Client: A lone phenylalanine stands out in the loop at this site on a 2Fe-2S iron-sulfur cluster-binding protein from Bacillaceae.

The target is: MDTRRLTVGSLKERPAKPSVNVTAVEKGPTKVMKRKKPVPSIKVLQNNSVYKVIPKANQTLLDTALNQDQMLSFKCKKGTCGKCMVKVLNGMECLREPTIQEDKKLETKLNQGYRLACQAVVKGR

The starting minibinder is: SNYYDDYYDSYQNMRQLRRIIRRLIRKIRRLIRRGARRNRRKIRKDRRKLRQFIKHYYEMLFP

Predicted structure:
């Protein structure tokens, strides 16, 4: 019975101070989660799902996501069908300026943070 | 013409999807080999992704 979800996260077990004979030293230092500088990432919303994509220079946002096993919806890849439209929640600065196809298809939605993933290219360097 | 451009793009898209599908299959097989029980959550997640990519592949094959 694994009721891990029911671990009463609401009720920590602050009372049970255990007798520490756990060999935690075998695990090594696994808590090196420092808040270093933020790693650049692009977050997009599509079809009520959020996808986090690590930018890869000179690739489209769509290809970058697909190569990272993120299933963004798409069809034509020409910027005409609109199936690859995403709302960029974070990381817009990682993307090149909107293309002509994005201007034509999205119009005012560009001002609302929308891009066509198949047209939006990740900046190079 | 537009039709030839669409055919070429579709061909490239399908090649890409096949490559990703193959990579996911390899990844799942490796996880199973290393410990199917220990990696069951990751295997299930990758199988779900695999199913999504296969669905897209067939949607492109039969629009």
């Amino acid at each position: 019975m694994d009721t891990r979800r029911l671990t009463v996260g609401s009720l920590k077990e602050r009372p049970a101070k255990p007798s520490v004979n756990v060999t935690a030293v075998e695990k090594g230092p696994t808590k090196v989660m420092k808040r270093k500088k933020p790693v650049p990432s692009i977050k997009v919303l599509q079809n009520n799902s959020v996808y986090k994509v690590i930018p890869k220079a000179n690739q489209t946002l769509l290809d970058t996501a697909l190569n990272q096993d993120q299933m963004l919806s798409f069809k034509c890849k020409k910027g005409t069908c609109g199936k690859c439209m995403v709302k960029v929640l974070n990381g817009m600065e990682c993307l090149r300026e909107p293309t002509i196809q994005e201007d034509k298809k999205l119009e005012t939605k560009l001002n609302q943070g929308y891009r066509l993933a198949c047209q939006a290219v990740v900046k190079g360097r | 013409s537009n039709y030839y451009d669409d055919y070429y793009d579709s061909y490239q898209n399908m090649r890409q999807l096949r490559r990703i599908i193959r990579r996911l299959i390899r990844k799942i097989r490796r996880l199973i080999r290393r410990g199917a029980r220990r990696n069951r959550r990751k295997i299930r997640k990758d199988r779900r992704k695999l199913r999504q990519f296969i669905k897209h592949y067939y949607e492109m094959l039969f629009p």

Consultant: That is the target's Phe74, near its Met71 and Leu66, with acidic Asp69 and basic Lys77 and Lys78 also facing the binder's two helices. Every structure and effect here is computed, not measured, by comparing predicted interfaces. Each mutant is built on the best design so far and judged against it.

Client: What does the binder substitution I20M do?

Consultant: Predicted affinity decreases sharply. Ile20, in helix 1, rests against target Leu66, and with methionine the binder has no reliable placement. A compact, branched side chain may fit better than a long, flexible one.

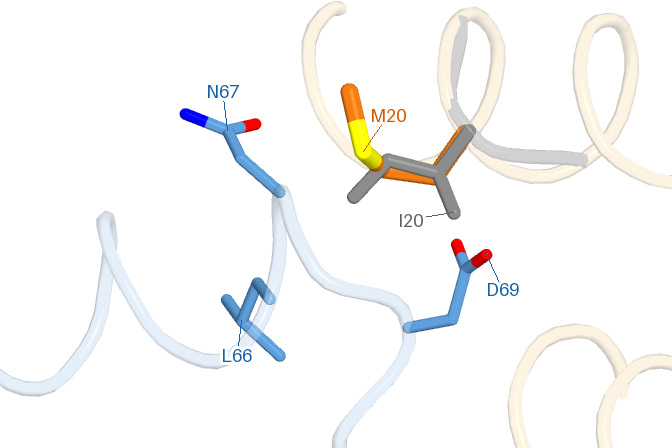
I20M near target Leu66, Asn67 and Asp69, with the old side chain gray, the new one orange and target residues blue. These views use one predicted model apiece and draw its polar contacts as dashes; the description keeps to bonds found in a majority of the models.

Client: And H56D, in helix 2?

Consultant: The modelled interaction gets much weaker. His56 lies against target Met71, whereas the mutant's binding mode is uncertain. A negative charge probably suits that nonpolar neighbor poorly.

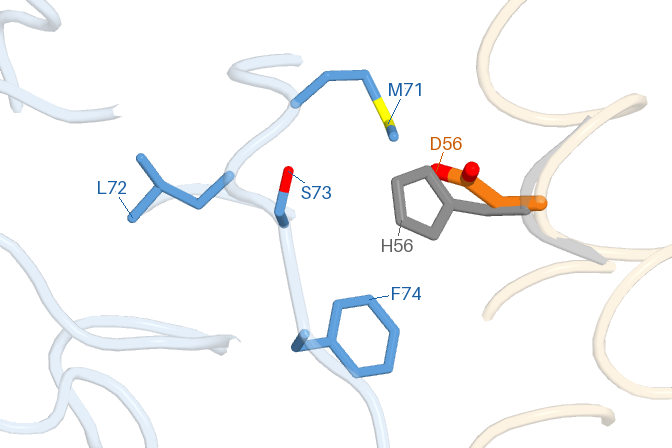
H56D beside target Met71, Leu72, Ser73 and Phe74.

Client: What about Q52W, F53L and M60I together?

Consultant: There is a large decrease in predicted affinity. Originally, Gln52 and Phe53 meet target Met71, Phe53 also reaches Leu66 and Asp69, and Met60 touches Phe74. The mutant has no dependable docked structure, and no single substitution can be blamed.

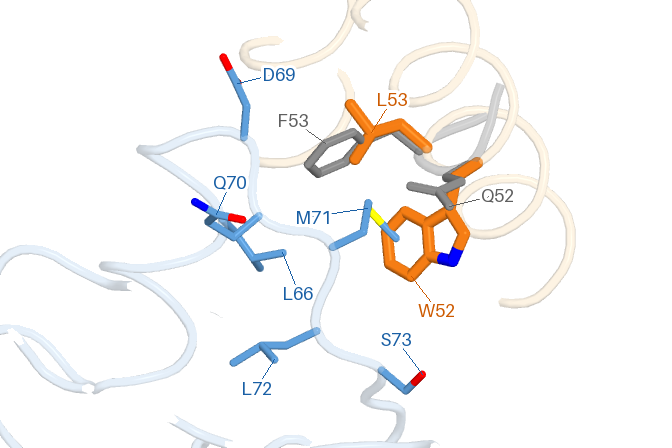
F53L and Q52W near target Leu66, Asp69 and Met71.

Client: How does D46Y fare?

Consultant: Predicted affinity increases, so Tyr46 is carried forward. Asp46, in helix 2, has no lasting contact; tyrosine grazes target Asp69, and binder Lys49 gains a hydrogen bond to that residue's backbone. Removing a negative charge near Asp69 may matter more than the ring's light touch.

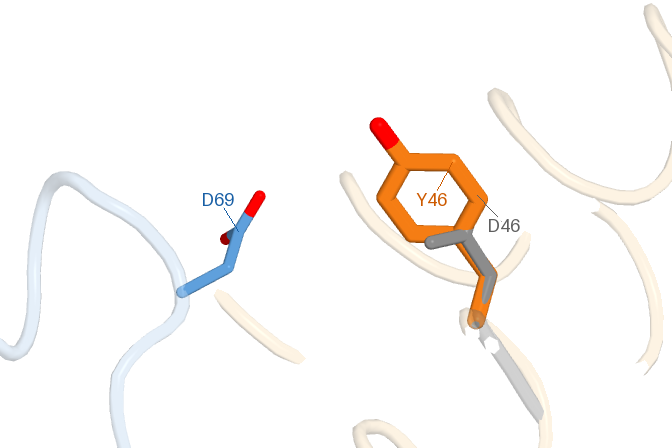
D46Y beside target Asp69.

Client: Next, M60S?

Consultant: It makes the modelled interaction far weaker. Met60 reaches target Phe74, but serine loses that contact and the binder shifts. Serine is probably too short and polar to cover the ring.

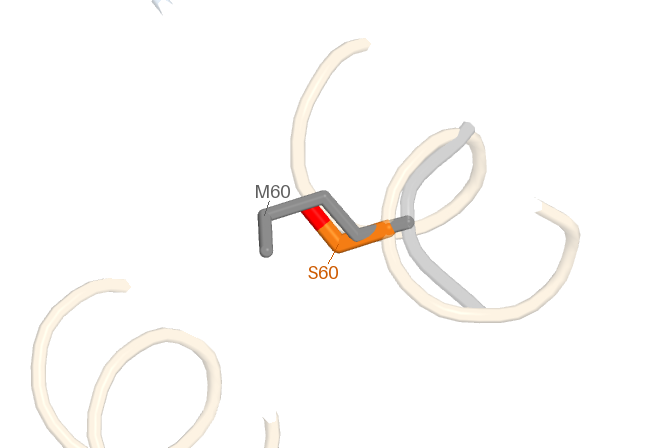
M60S, with no target residue close enough to be drawn.

Client: Suppose we combine D9E, L50F and F53Q.

Consultant: Predicted affinity decreases steeply. Binder Asp9 forms a salt bridge with target Lys78, Leu50 has no regular partner, and Phe53 spans target Leu66, Asp69, Gln70 and Met71. The mutant cannot be placed with confidence, leaving the cause unresolved.

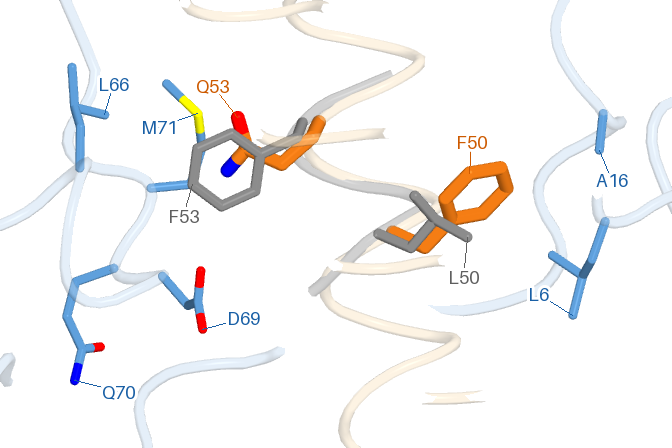
F53Q and L50F near target Leu66, Asp69, Gln70 and Met71.

Client: And N13Q with R29V, both in helix 1?

Consultant: The modelled interaction becomes much weaker. Like Asn13, glutamine touches target Phe74 and Lys77, while position 29 stays out of contact. But the binder moves: its His56 loses a hydrogen bond to the Phe74 backbone, Met60 leaves Phe74, and Phe53 leaves target Gln70. The longer amide may displace it, though R29V could contribute.

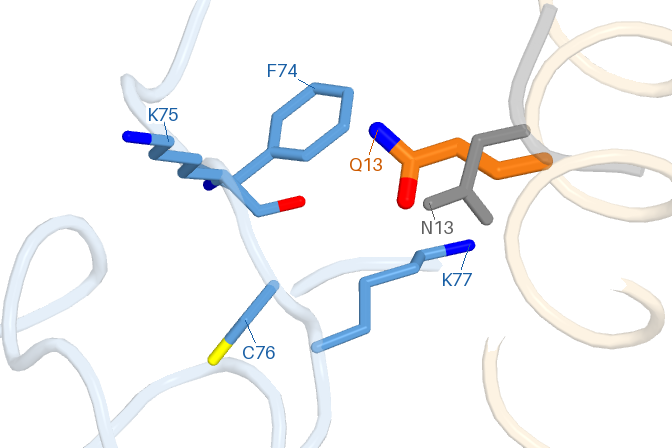
N13Q beside target Phe74, Lys75, Cys76 and Lys77.

Client: What happens with Q16S and K27G?

Consultant: A large decrease in predicted affinity follows. Binder Gln16 hydrogen-bonds to target Asp63 and Lys77, and Lys27 pairs with target Asp69. The mutant's placement is uncertain, but serine has less reach, and glycine removes the charge and tends to loosen helices.

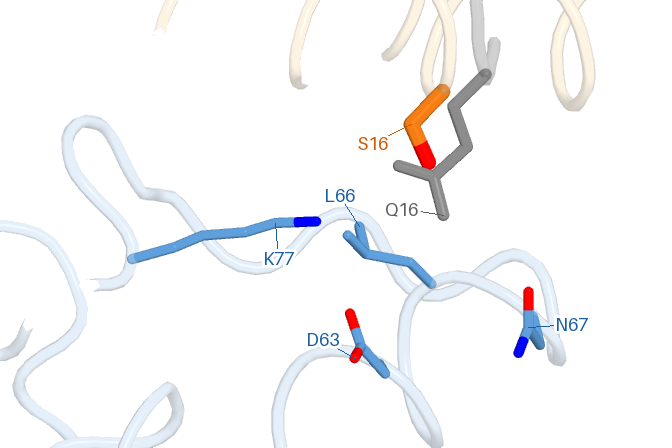
Q16S near target Asp63, Leu66, Asn67 and Lys77.

Client: How about Q16V, L24F and R48Y?

Consultant: The modelled interaction is far weaker, with no trustworthy arrangement to inspect. Valine cannot make Gln16's side-chain hydrogen bonds, and phenylalanine adds bulk where Leu24 meets target Asp69. Binder Arg48 has no stable contact to lose. Their separate effects are unknown.

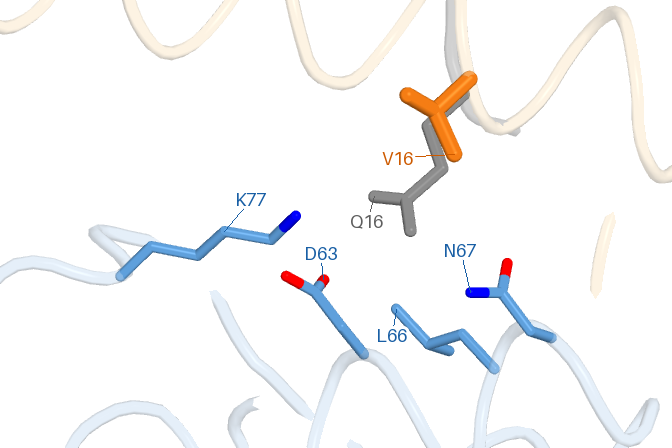
Q16V near target Asp63, Leu66, Asn67 and Lys77.

Client: And L17F with Q52K?

Consultant: The modelled interaction gets stronger, and both are kept. Leu17 touches target Met71 and Phe74; the larger phenylalanine adds Leu66. Lys52 stays against Met71, as glutamine does. The binder shifts, its Lys49 gaining a hydrogen bond to target Gln70 while Asn13 and Met60 lose Phe74 and His56 loses its backbone bond there. Wider nonpolar coverage may compensate, but neither substitution is isolated.

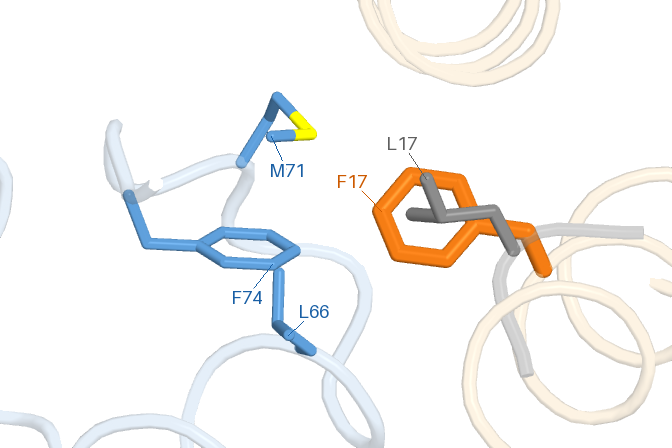
L17F beside target Leu66, Met71 and Phe74.

Client: What does F53A do alone?

Consultant: Predicted affinity decreases greatly. The ring covers target Leu66, Asp69, Gln70 and Met71, while alanine only brushes Met71. Binder Phe17 also loses Met71, and Asp9 its salt bridge, despite new hydrogen bonds from Gln16 and Arg23 to the target backbone. With these neighbors, alanine probably leaves a gap.

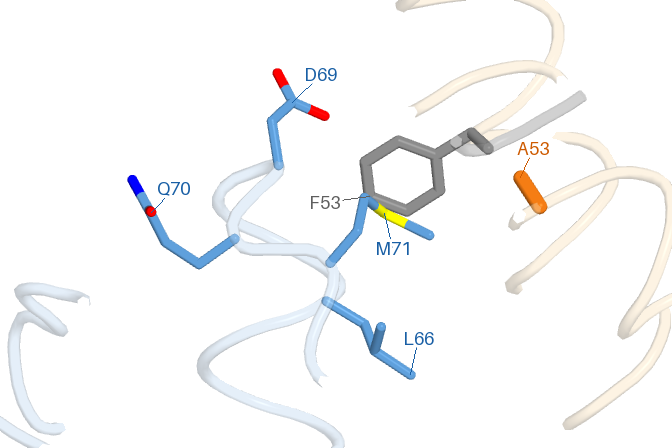
F53A near target Leu66, Asp69, Gln70 and Met71.

Client: And Q16R?

Consultant: The result is a much weaker modelled interaction. Gln16 now hydrogen-bonds to target Asn67 and Lys77, whereas the arginine mutant has no convincing placement. An amide can accept a hydrogen bond from lysine; arginine cannot, and may repel it.

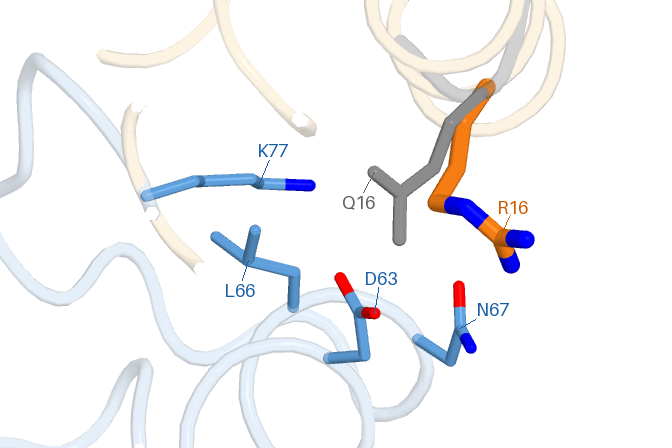
Q16R near target Asp63, Leu66, Asn67 and Lys77.

Client: What about F17L, F53A and H56Q together?

Consultant: Predicted affinity increases, making this the best design so far. Leu17 keeps only target Phe74, and Ala53 only Met71. Where His56 touches both, Gln56 lies against Phe74 and hydrogen-bonds to the backbone of target Leu72 and Phe74. As the binder shifts, Ile20 gains Met71, and Asn13 regains Phe74 and trades its hydrogen bond to target Lys77 for one to the Lys75 backbone. Alanine's effect evidently depends on its neighbors; perhaps smaller side chains let the helices settle against the loop.

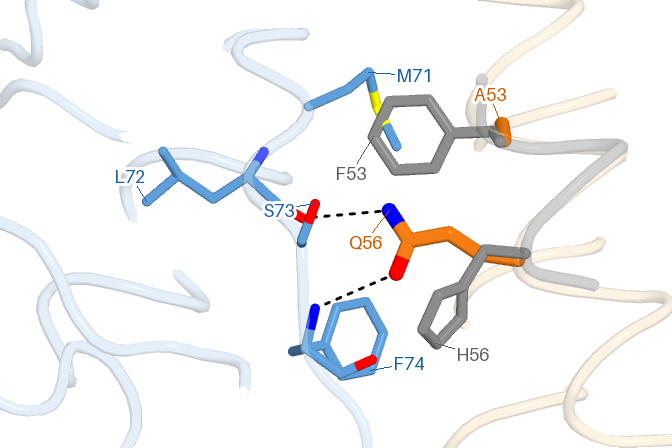
H56Q and F53A beside target Met71, Leu72, Ser73 and Phe74.

Client: And K52Q?

Consultant: Predicted affinity is essentially unchanged, so Lys52 stays. Both side chains touch target Met71, and as the binder shifts, a hydrogen bond to target Ser73 gives way to one with target Tyr51. The exchange seems even.

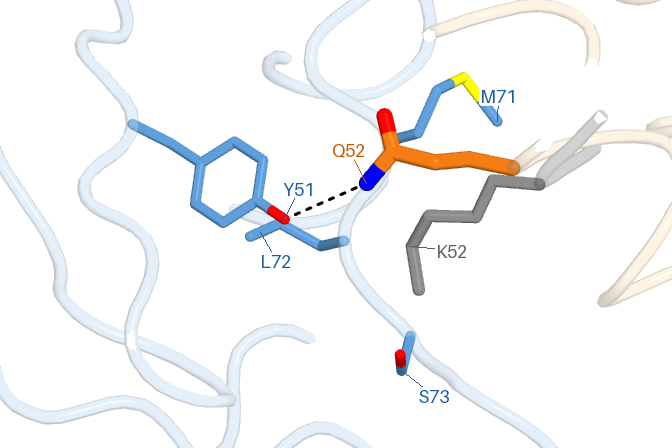
K52Q near target Tyr51, Met71, Leu72 and Ser73.

Client: How does D5E compare?

Consultant: The modelled interaction stays about the same, and Asp5 remains. Neither acid keeps a contact with the target from this early position in helix 1.

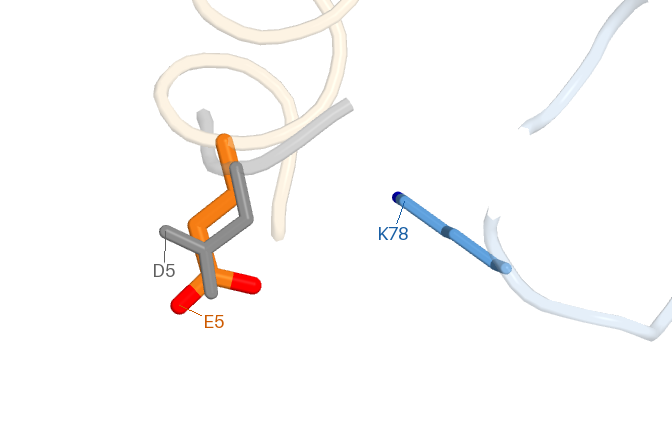
D5E near target Lys78.

Client: What of L17P, R48H and M60N?

Consultant: Predicted affinity decreases heavily. Pro17 keeps target Phe74 and adds Met71, and His48 newly grazes target Ser49, but Asn60 retains little of methionine's contact with Phe74. Despite some gains elsewhere, binder Asp9 loses target Lys78, and Leu24 and Lys49 lose interactions with Asp69. Proline may distort helix 1, though it is not tested alone.

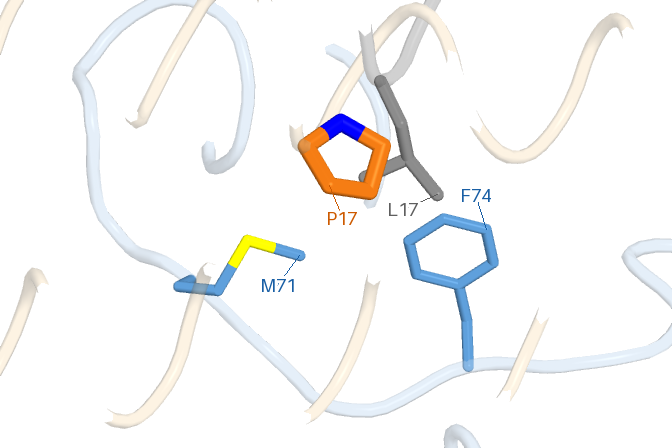
L17P beside target Met71 and Phe74.

Client: And N13H, K49P and L50A?

Consultant: The modelled interaction gets far weaker. His13 still touches target Phe74 and Lys77 but lacks asparagine's hydrogen bond to the Lys75 backbone. Pro49 keeps target Met71, loses lysine's hold on Asp69, and may strain helix 2. Position 50 has no consistent contact either way.

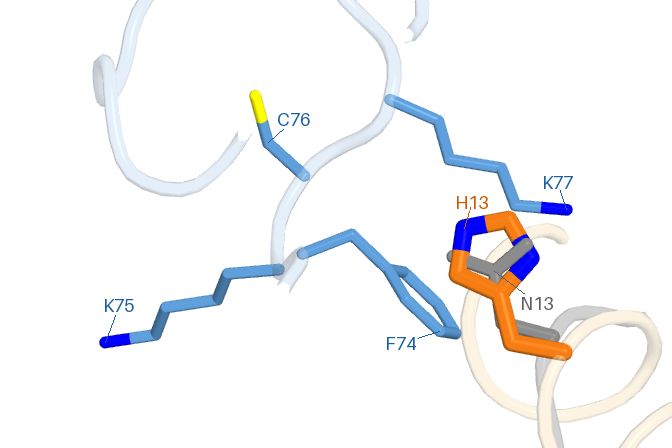
N13H beside target Phe74, Lys75, Cys76 and Lys77.

Client: Which design comes out best?

Consultant: The one carrying D46Y, Q52K, F53A and H56Q, with Leu17 restored. Its predicted affinity is far higher than at the start, and its interface is modelled with confidence.

Its sequence is: SNYYDDYYDSYQNMRQLRRIIRRLIRKIRRLIRRGARRNRRKIRKYRRKLRKAIKQYYEMLFP

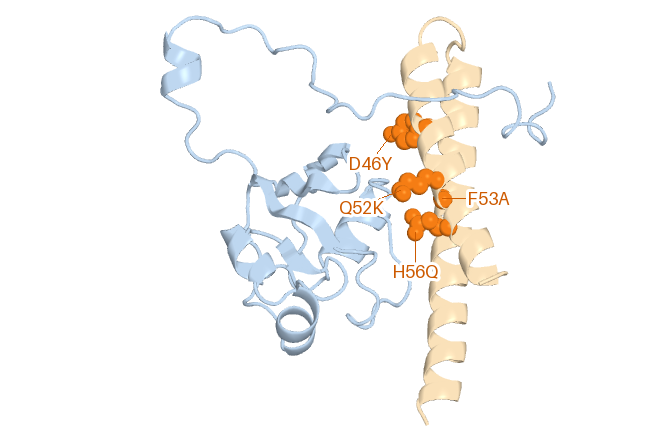
The final complex, with the target pale blue, the binder pale orange and side chains that differ from the start as orange spheres.

Client: So what does this target want?

Consultant: The predictions favor nonpolar cover for its Leu66, Met71 and Phe74, supplied by binder Ile20, Leu17 and Met60. Around these, they favor amides: Asn13 and Gln56 for the loop backbone, and Gln16 for target Asp63 and Lys77. Binder Arg23, Lys27 and Lys49 surround target Asp69, while Asp6 and Asp9 pair with Lys78. Position 52 accepts lysine or glutamine, and Ala53 is favored only in the company of Leu17 and Gln56.

They disfavor aspartate at binder positions 46 and 56, methionine at 20, arginine at 16 and serine at 60. Prolines within the helices and larger residues at 13 also look unfavorable, though that evidence comes only from combined substitutions.